The target was a bacterial FAD/NAD(P)-binding domain-containing protein.

Target sequence: MYDVIVLGAGAAGLSAALYATRRALKTVVLNKEFGGQTATTLAIENYPGIERIEGPELMVRFKAQAEKYGAKVLNDPATSILKLEDTFTVTGQSGKTYETKTIILAFGKTPRRLNVPGEAEFANKGVVYCATCDAPLFAGKDVAVIGGGNSGVDAALLLSKIAQQVYLVHRRDEFKAEQILVDRLKQSANVKLILNSAIDTIYGNGLVSGIKIKDLTTDQVSDLAVQGVFVEIGYEVTADFLPDGIKLNEAGEVIIDAFNYTSCPGIFAAGDSTSVPYKQTVISAGEGAKAALSAYNYIQGATPGSEISDHNLNWS

Starting minibinder sequence: HEPTADELLLMIFNLQDEYARQRQRYFNLIVDDGAGQFRHLGEFKAYRRRYLAREAELKRRYNERIAQ

Backbone model:
Amino acid sequence: MYDVIVLGAGAAGLSAALYATRRALKTVVLNKEFGGQTATTLAIENYPGIERIEGPELMVRFKAQAEKYGAKVLNDPATSILKLEDTFTVTGQSGKTYETKTIILAFGKTPRRLNVPGEAEFANKGVVYCATCDAPLFAGKDVAVIGGGNSGVDAALLLSKIAQQVYLVHRRDEFKAEQILVDRLKQSANVKLILNSAIDTIYGNGLVSGIKIKDLTTDQVSDLAVQGVFVEIGYEVTADFLPDGIKLNEAGEVIIDAFNYTSCPGIFAAGDSTSVPYKQTVISAGEGAKAALSAYNYIQGATPGSEISDHNLNWS
Amino acid sequence: HEPTADELLLMIFNLQDEYARQRQRYFNLIVDDGAGQFRHLGEFKAYRRRYLAREAELKRRYNERIAQ
């Protein structure tokens, strides 16, 4: 029986594990990808107390601290959570089960996929999920941007300054994006709007060379020559294993209160999977710490946010 | 034969994919040895330096070819 299972090994999850184990809670971290978004960062210069550190190294240090106080960090991502009367059973991808009193959700979110032929084959070979990361590689090329929300319009505006031709493909004739952004997009000479349309197929030879687009009003399919496809249809929280009744916002993020409580007693959340709007390593670390302290208070039967005096703990 | 711009672009993408796979492999291998040193961290940092240098060289060559 664990006191805390932490789902995810980014800044929030590893910080939660550190704070839980320093409170003498029996803790395991279950993860798929170690280090989260921070581990993909080239260098971090805005983590107070460290002038400059590479993102991967910062996360190794987080892991080492948590492990030093007895946290286990296992590469066995959760596939289901069963709520029992006073506990939870978590099943890992390995088929192993883990019993716990509390859970801290810290598993981030991933870009939503189109799920069309050619998408997987050309992922990172012309199909792009981060426009700011790769836009310069498409200088002078023709590109498609998929999505009519703020992120899609922002990506199309960025690419209009780099690419030869930008095609914005959107399933509706109305945008969800802010009107001022849409107006700027319509003023761009090298942007064409392809409305009421969906991407059908992505094709190429080693690299993307084109797409098939289906007009949703006529069902006609046509070819469009492009060398890049920028997928900007939002993010998904991989939450299909969460207990029923955990409240999510419209973006699919876990709703939490000021103390990182979810709508399910005994389950807390921190980091990019939550409704907290700022995606910074130092903020994720702080949110993880708060979630662990709240889990401790919950196990002790304390009021949320109350500080339990424990003269046997050396927390300072 | 000098690579075309498209061949260079494919080389860049393939290199980035390999780095993403290797980064996760190293993170699963890296452990604290109990003295504040991390097993395999030095190997990963050396690999990462070579990756960054190779990526920068390929991007420089690519930018030169598309400017022609």
């Amino acid at each position: 029986m664990y006191d805390v299972i932490v789902l995810g090994a980014g800044a929030a999850g590893l910080s939660a594990a550190l704070y839980a184990t320093r409170r003498a809670l029996k803790t395991v971290v279950l993860n798929k990808e170690f280090g989260g978004q921070t581990a993909t960062t080239l260098a971090i210069e805005n983590y107070p107390g460290i002038e400059r550190i590479e993102g991967p190294e910062l996360m190794v240090r987080f892991k080492a601290q948590a492990e030093k106080y007895g946290a286990k960090v296992l590469n066995d991502p959760a596939t289901s959570i069963l709520k029992l009367e006073d506990t939870f059973t978590v099943t890992g991808q390995s088929g192993k089960t883990y019993e716990t009193k509390t859970i801290i959700l810290a598993f981030g979110k991933t870009p939503r996929r189109l799920n069309v032929p050619g998408e997987a084959e050309f992922a990172n070979k012309g199909v792009v999920y981060c426009a700011t990361c790769d836009a310069p590689l498409f200088a002078g090329k023709d590109v498609a941007v998929i999505g009519g929300g703020n992120s899609g319009v922002d990506a199309a505006l960025l690419l209009s300054k780099i690419a030869q031709q930008v095609y914005l493909v959107h399933r509706r004739d109305e945008f969800k994006a802010e009107q001022i952004l849409v107006d700027r997009l319509k003023q761009s000479a090298n942007v064409k709007l392809i409305l009421n349309s969906a991407i059908d197929t992505i094709y190429g030879n080693g690299l993307v060379s084109g797409i098939k687009i289906k007009d949703l009003t006529t069902d006609q399919v046509s070819d469009l020559a492009v060398q890049g496809v920028f997928v900007e249809i939002g993010y998904e929280v991989t939450a299909d294993f969460l207990p029923d009744g955990i409240k999510l916002n419209e973006a699919g993020e876990v709703i939490i209160d000021a103390f990182n409580y979810t709508s399910c007693p005994g389950i807390f959340a921190a980091g990019d999977s939550t409704s907290v709007p700022y995606k910074q390593t130092v903020i994720s670390a702080g949110e993880g710490a708060k979630a662990a302290l709240s889990a401790y208070n919950y196990i002790q039967g304390a009021t949320p946010g109350s500080e339990i005096s424990d003269h046997n703990l050396n927390w300072s | 034969h000098e690579p075309t711009a498209d061949e260079l672009l494919l080389m860049i993408f393939n290199l980035q994919d390999e780095y993403a796979r290797q980064r996760q492999r190293y993170f699963n291998l890296i452990v604290d040895d109990g003295a504040g040193q991390f097993r395999h961290l030095g190997e990963f940092k050396a690999y990462r330096r070579r990756y960054l240098a190779r990526e920068a060289e390929l991007k420089r060559r690519y930018n030169e070819r598309i400017a022609q």

All structures and binding effects described here were predicted by computation, and none is an experimental observation.

## Round 1: K45L

Binder K45, in helix 2, formed a salt bridge with target E57. Swapping it for leucine left the prediction about level, so the starting design remained the template, the best design so far. L45 only grazed target E54 and E57, suggesting that the salt bridge had contributed little.

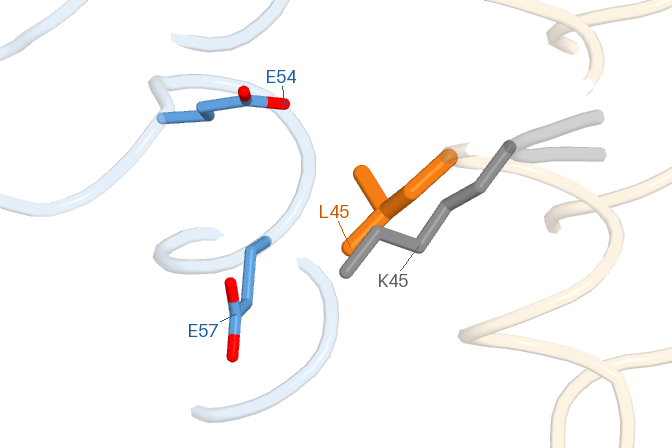
K45L beside target E54 and E57, with the old side chain in gray, the new one in orange and target residues in blue. Throughout, dashed lines are the polar contacts of just the one model drawn; the text follows the consensus of the predictions, so the two can differ.

## Round 2: R23G+I30L

In binder helix 1, R23 brushed target A39 and T40, while I30 rested against target V60. The double swap came out behind in the prediction. G23 made no lasting contact, L30 scarcely reached V60, and binder Q24 lost its hydrogen bond to the target F34 backbone. Looser packing or glycine's tendency to destabilize helices could have been responsible.

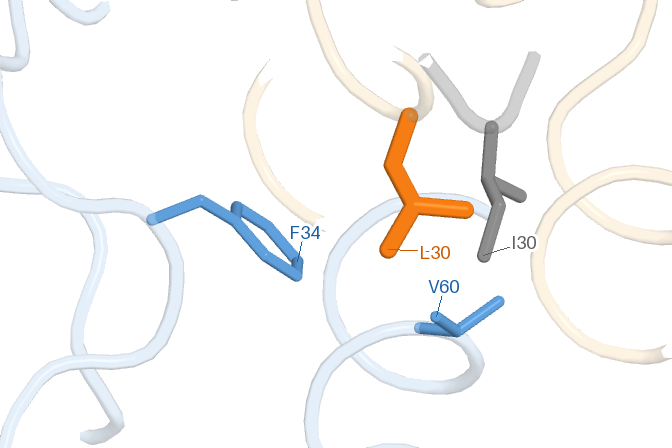
I30L with target F34 and V60.

## Round 3: I12R

Binder I12, in helix 1, lay against target L137. Arginine came out ahead in the prediction and entered the template. R12 itself hardly touched L137, but farther along the helix, I30 and V31 gained packing against target F34, and V31 against target V73, while binder Q24 lost contact with target E33 and F34. A small shift toward this hydrophobic patch may have helped; the arginine's own contacts did not explain the gain.

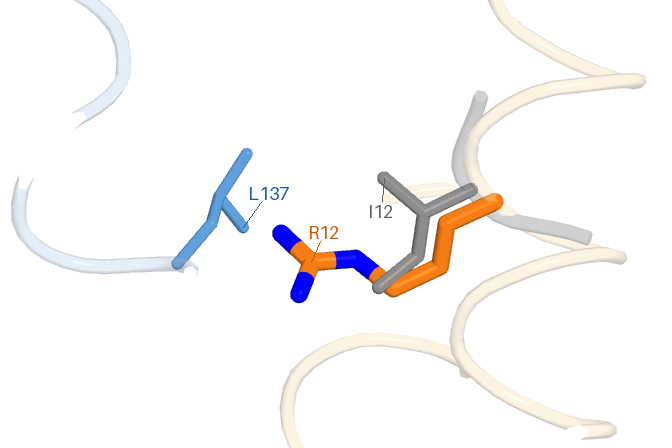
I12R next to target L137.

## Round 4: R12A+F13D

Binder R12 skimmed target L137, and its neighbor F13 nestled among target N124, K125, L137 and L207. The prediction put this pair of swaps far behind, with no reliable bound arrangement. Replacing an aromatic ring with a carboxylate beside two leucines was probably costly, although the loss of R12 may also have mattered.

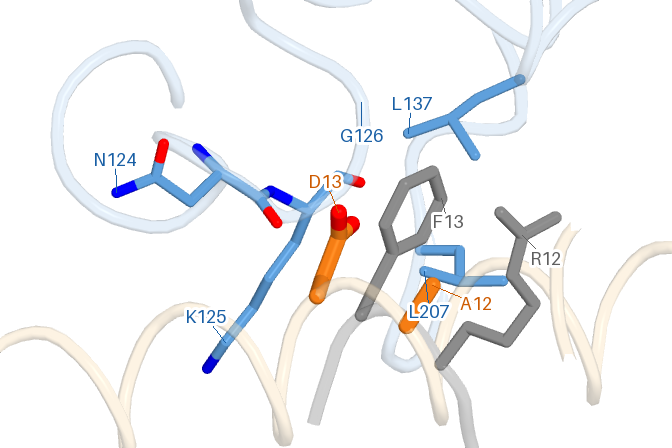
R12A+F13D with target N124, K125, G126, L137 and L207.

## Round 5: Q24Y+K45R

In the template, Q24 of helix 1 hydrogen-bonded to the backbone of target K32, and K45 formed salt bridges with target E54 and E57. The variant came out far behind in the prediction and could not be placed with confidence. Because arginine preserved the positive charge, the bulky tyrosine was the likelier cause, but neither swap was tested alone.

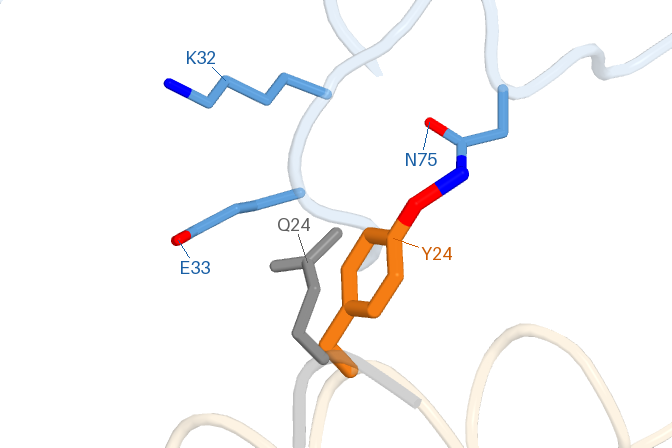
Q24Y near target K32, E33 and N75.

## Round 6: V31R+F38I

Binder V31, in helix 1, sat against target F34, V73, L74 and N75, while binder F38, in helix 2, covered target V60 and A64. Together the swaps fell far behind in the prediction. No dependable complex emerged. A long, charged side chain may have fitted poorly in the largely nonpolar site, and isoleucine may have lacked the ring's reach.

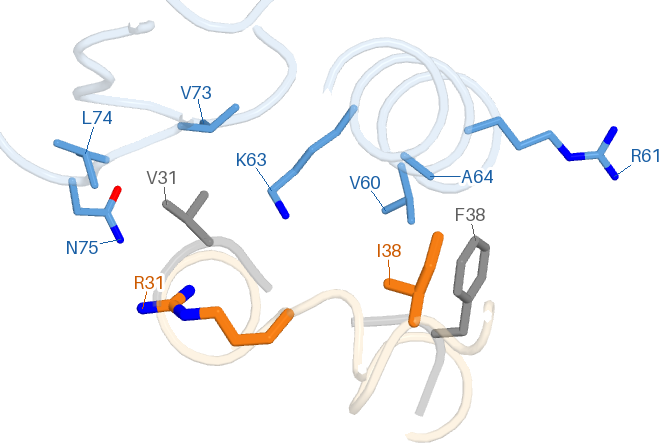
V31R+F38I laid onto the template's pose, with target V60, R61, K63, A64, V73, L74 and N75.

## Round 7: L10M+F27W

Along binder helix 1, L10 contacted target K125 and L207, and F27 contacted target F34, A39 and P56. This variant came out behind in the prediction. Both new residues kept those partners; M10 also reached target G206, and W27 hydrogen-bonded to the F34 backbone. The contacts therefore offered no explanation for the decline.

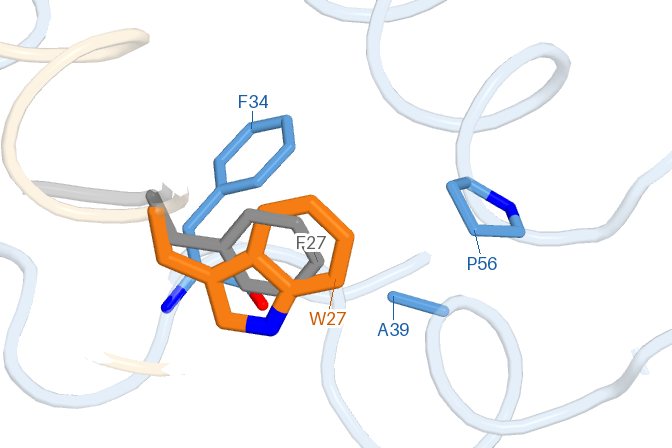
F27W among target F34, A39 and P56.

## Round 8: F44V

The ring of binder F44, in helix 2, leaned on target P56. Valine placed the design behind the template in the prediction. V44 had no stable contact with the target, and binder L52 lost its packing against target L42. Aromatic rings pack well against proline, and valine was probably too short to substitute.

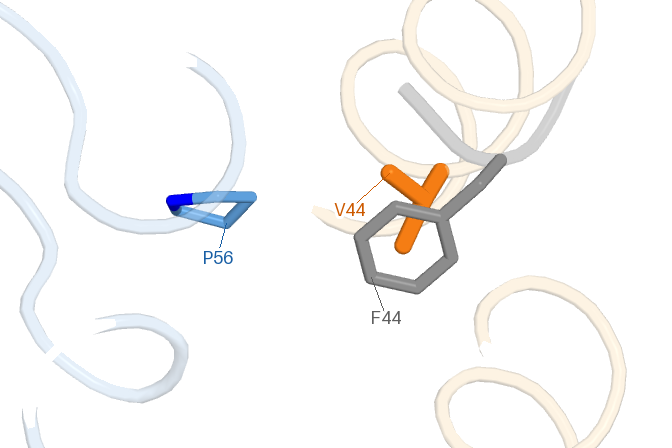
F44V beside target P56.

## Round 9: Q37Y+K45Y

Binder Q37, in helix 2, touched target V60 and hydrogen-bonded to target K63 and E67, while binder K45 paired with target E54 and E57. With tyrosine at both positions, the design came out far behind in the prediction. Its placement was uncertain. Disruption of the glutamine's hydrogen bonds was a plausible cause, as was crowding by either ring.

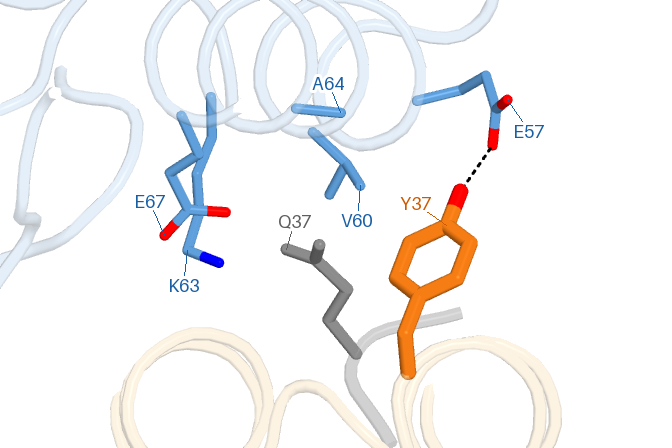
Q37Y with target E57, V60, K63, A64 and E67.

## Round 10: V31W

Binder V31 occupied the site formed by target F34, V73, L74 and N75. Tryptophan there finished far behind in the prediction. W31 retained these partners, added target A9, V29, N31, E33 and K63, and hydrogen-bonded to the N31 backbone. The extra contacts probably reflected a large ring forced into a space better suited to valine.

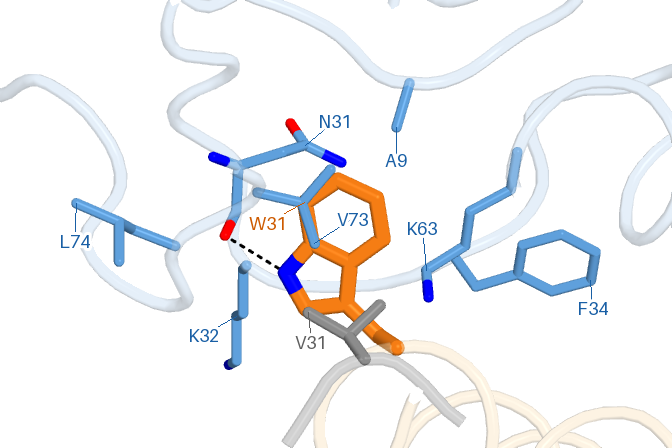
V31W with target A9, N31, K32, F34, K63, V73 and L74.

## Round 11: L10M+R12I

Binder L10 lay against target K125 and L207, and binder R12 lightly touched target L137. In the prediction, the pair came out behind. M10 traded K125 for target G206, I12 again packed against L137, and binder I30 and V31 lost target F34. This reversed much of the shift seen in round 3, consistent with a benefit from R12, although L10M may have contributed.

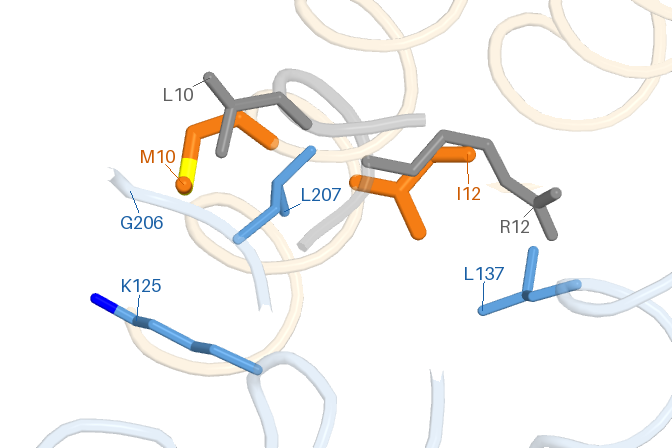
L10M+R12I with target K125, L137, G206 and L207.

## Round 12: D6F+F44S

Binder D6, early in helix 1, formed a salt bridge with target K141 and touched target L207; binder F44 rested on target P56. The combination trailed far behind in the prediction, and no trustworthy binding mode was found. Shortening F44 had already been unfavorable, and removing the charge opposite K141 may have compounded the loss.

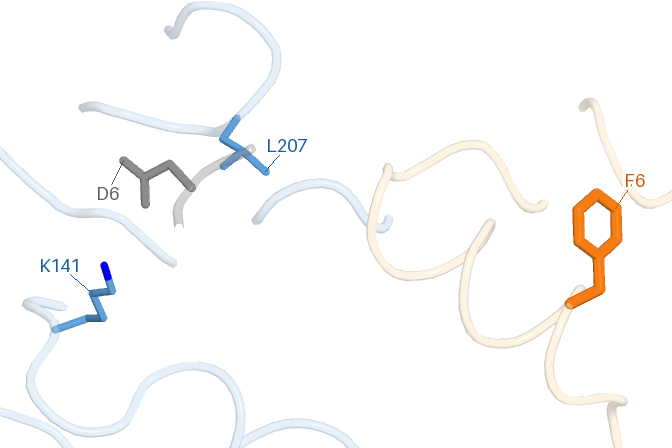
D6F laid onto the template's pose, with target K141 and L207.

## Round 13: F27L+Q37N

Binder F27 contacted target F34, A39 and P56, while binder Q37 engaged target V60, K63 and E67. The two smaller residues came out far behind in the prediction. L27 no longer reached A39, N37 held no persistent contact, and binder I30 and V31 lost F34. Both positions may have needed their original reach, but their effects were not separated.

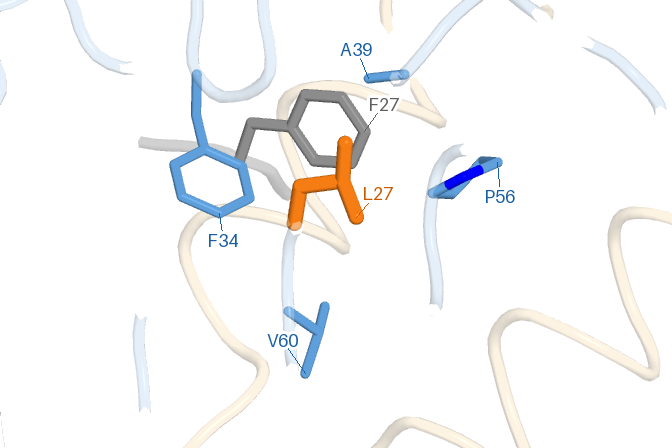
F27L with target F34, A39, P56 and V60.

## Round 14: F38L+R48G

In binder helix 2, F38 covered target V60 and A64, while R48 lay along target L42 and P56 and formed a salt bridge with target E54. The prediction left this variant far behind. L38 only brushed target V60, R61 and A64, and G48 made no consistent contact. Weaker packing, the missing salt bridge and a more flexible helix could all have contributed.

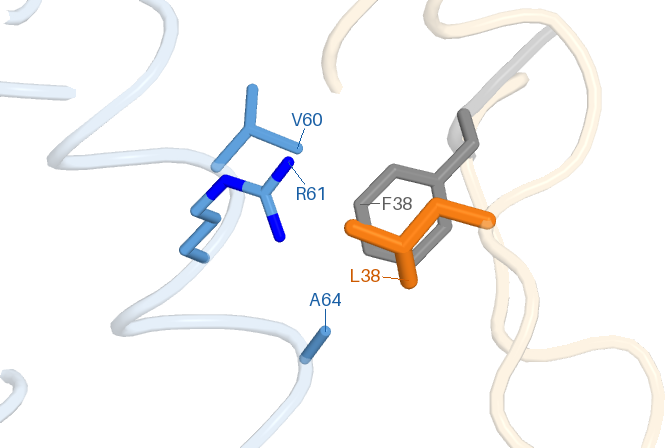
F38L facing target V60, R61 and A64.

## Round 15: L10M+F13W

Binder L10 and F13 shared target K125 and L207, with F13 also touching target N124 and L137. The swaps came out about even with the template in the prediction and were not kept. M10 contacted L207, and W13 contacted target K125, G126 and L207. The site apparently tolerated a larger aromatic ring, unless the two swaps offset each other.

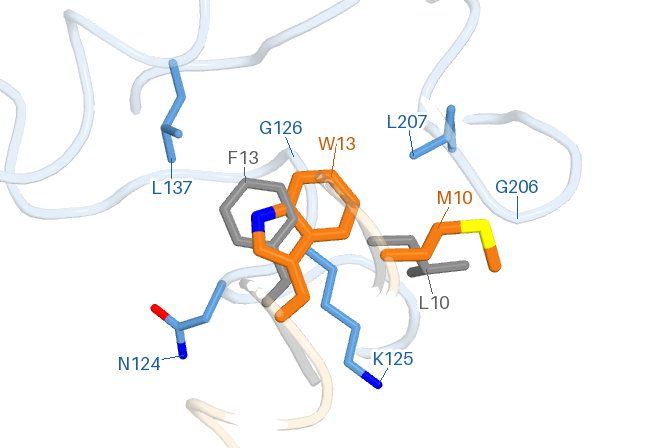
L10M+F13W with target N124, K125, G126, L137, G206 and L207.

## Round 16: K45M

Binder K45 bridged to target E54 and E57. Methionine made no appreciable difference in the prediction, and the template was retained. M45 packed against target E54 and P56, while binder L52 lost target L42. As in round 1, the charge appeared dispensable, perhaps because surface salt bridges compete with water.

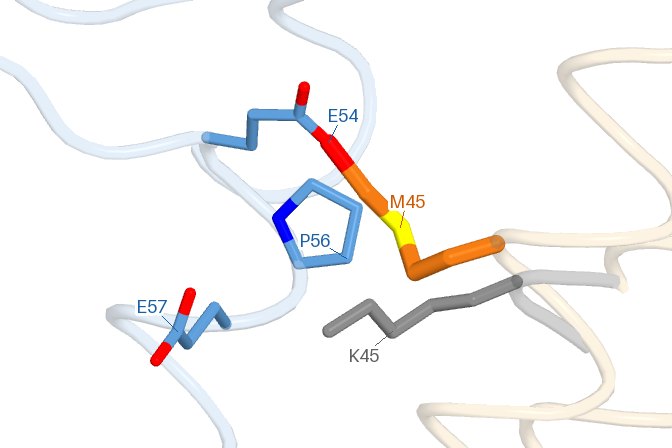
K45M with target E54, P56 and E57.

## Round 17: Q16R+K45L

Binder Q16, in helix 1, had no regular partner on the target, whereas binder K45 paired with target E54 and E57. This variant came out ahead in the prediction and became the template. R16 formed a salt bridge with target D134 and packed against target L137, while L45 rested on E54. The arginine probably supplied the gain, since K45L alone had been neutral, albeit in the starting design.

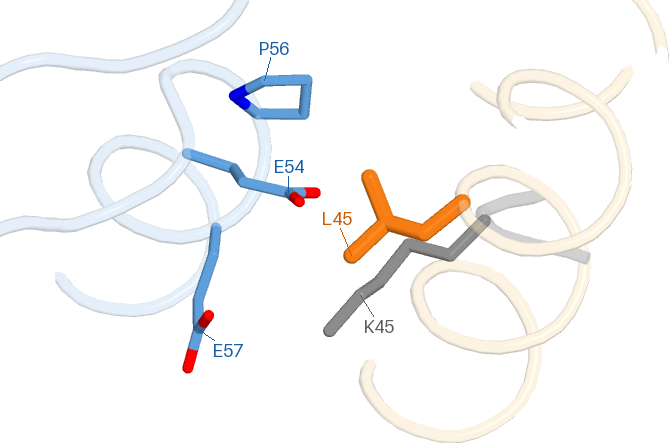
K45L with target E54, P56 and E57.

## Overall result

The best design carried I12R+Q16R+K45L and came out far ahead of the start in the prediction, with a confidently modelled interface.

Its sequence was: HEPTADELLLMRFNLRDEYARQRQRYFNLIVDDGAGQFRHLGEFLAYRRRYLAREAELKRRYNERIAQ

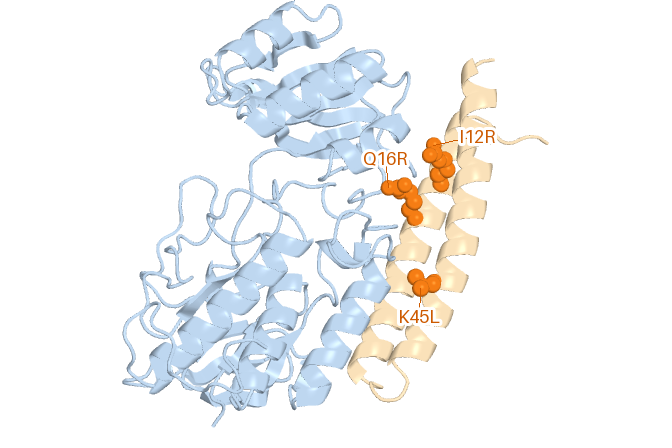
The whole final complex, with the target in pale blue, the binder in pale orange and side chains that differ from the start as orange spheres.

The predictions favored hydrophobic packing on two regions of the target. In one, binder L9, L10 and an aromatic residue at 13 covered the surface around target L137 and L207. In the other, binder F27, I30, F38 and F44 covered target F34, P56, V60 and A64, with a compact valine at binder position 31 against target V73 and L74.

Among polar residues, the predictions favored arginine at binder position 12 and probably at 16, opposite target D134. The best design also kept binder D6 opposite target K141, binder Q37 opposite target K63 and E67, and binder R48 opposite target E54, although these were changed only in double swaps. Binder position 45 accepted lysine, leucine or methionine.

The clearest things to avoid in the binder were a bulky ring at 31 and a short side chain at 44. Double swaps also argued, less directly, against a negative charge at 13, tyrosine at 24 or 37, and smaller residues at 27, 37, 38 or 48.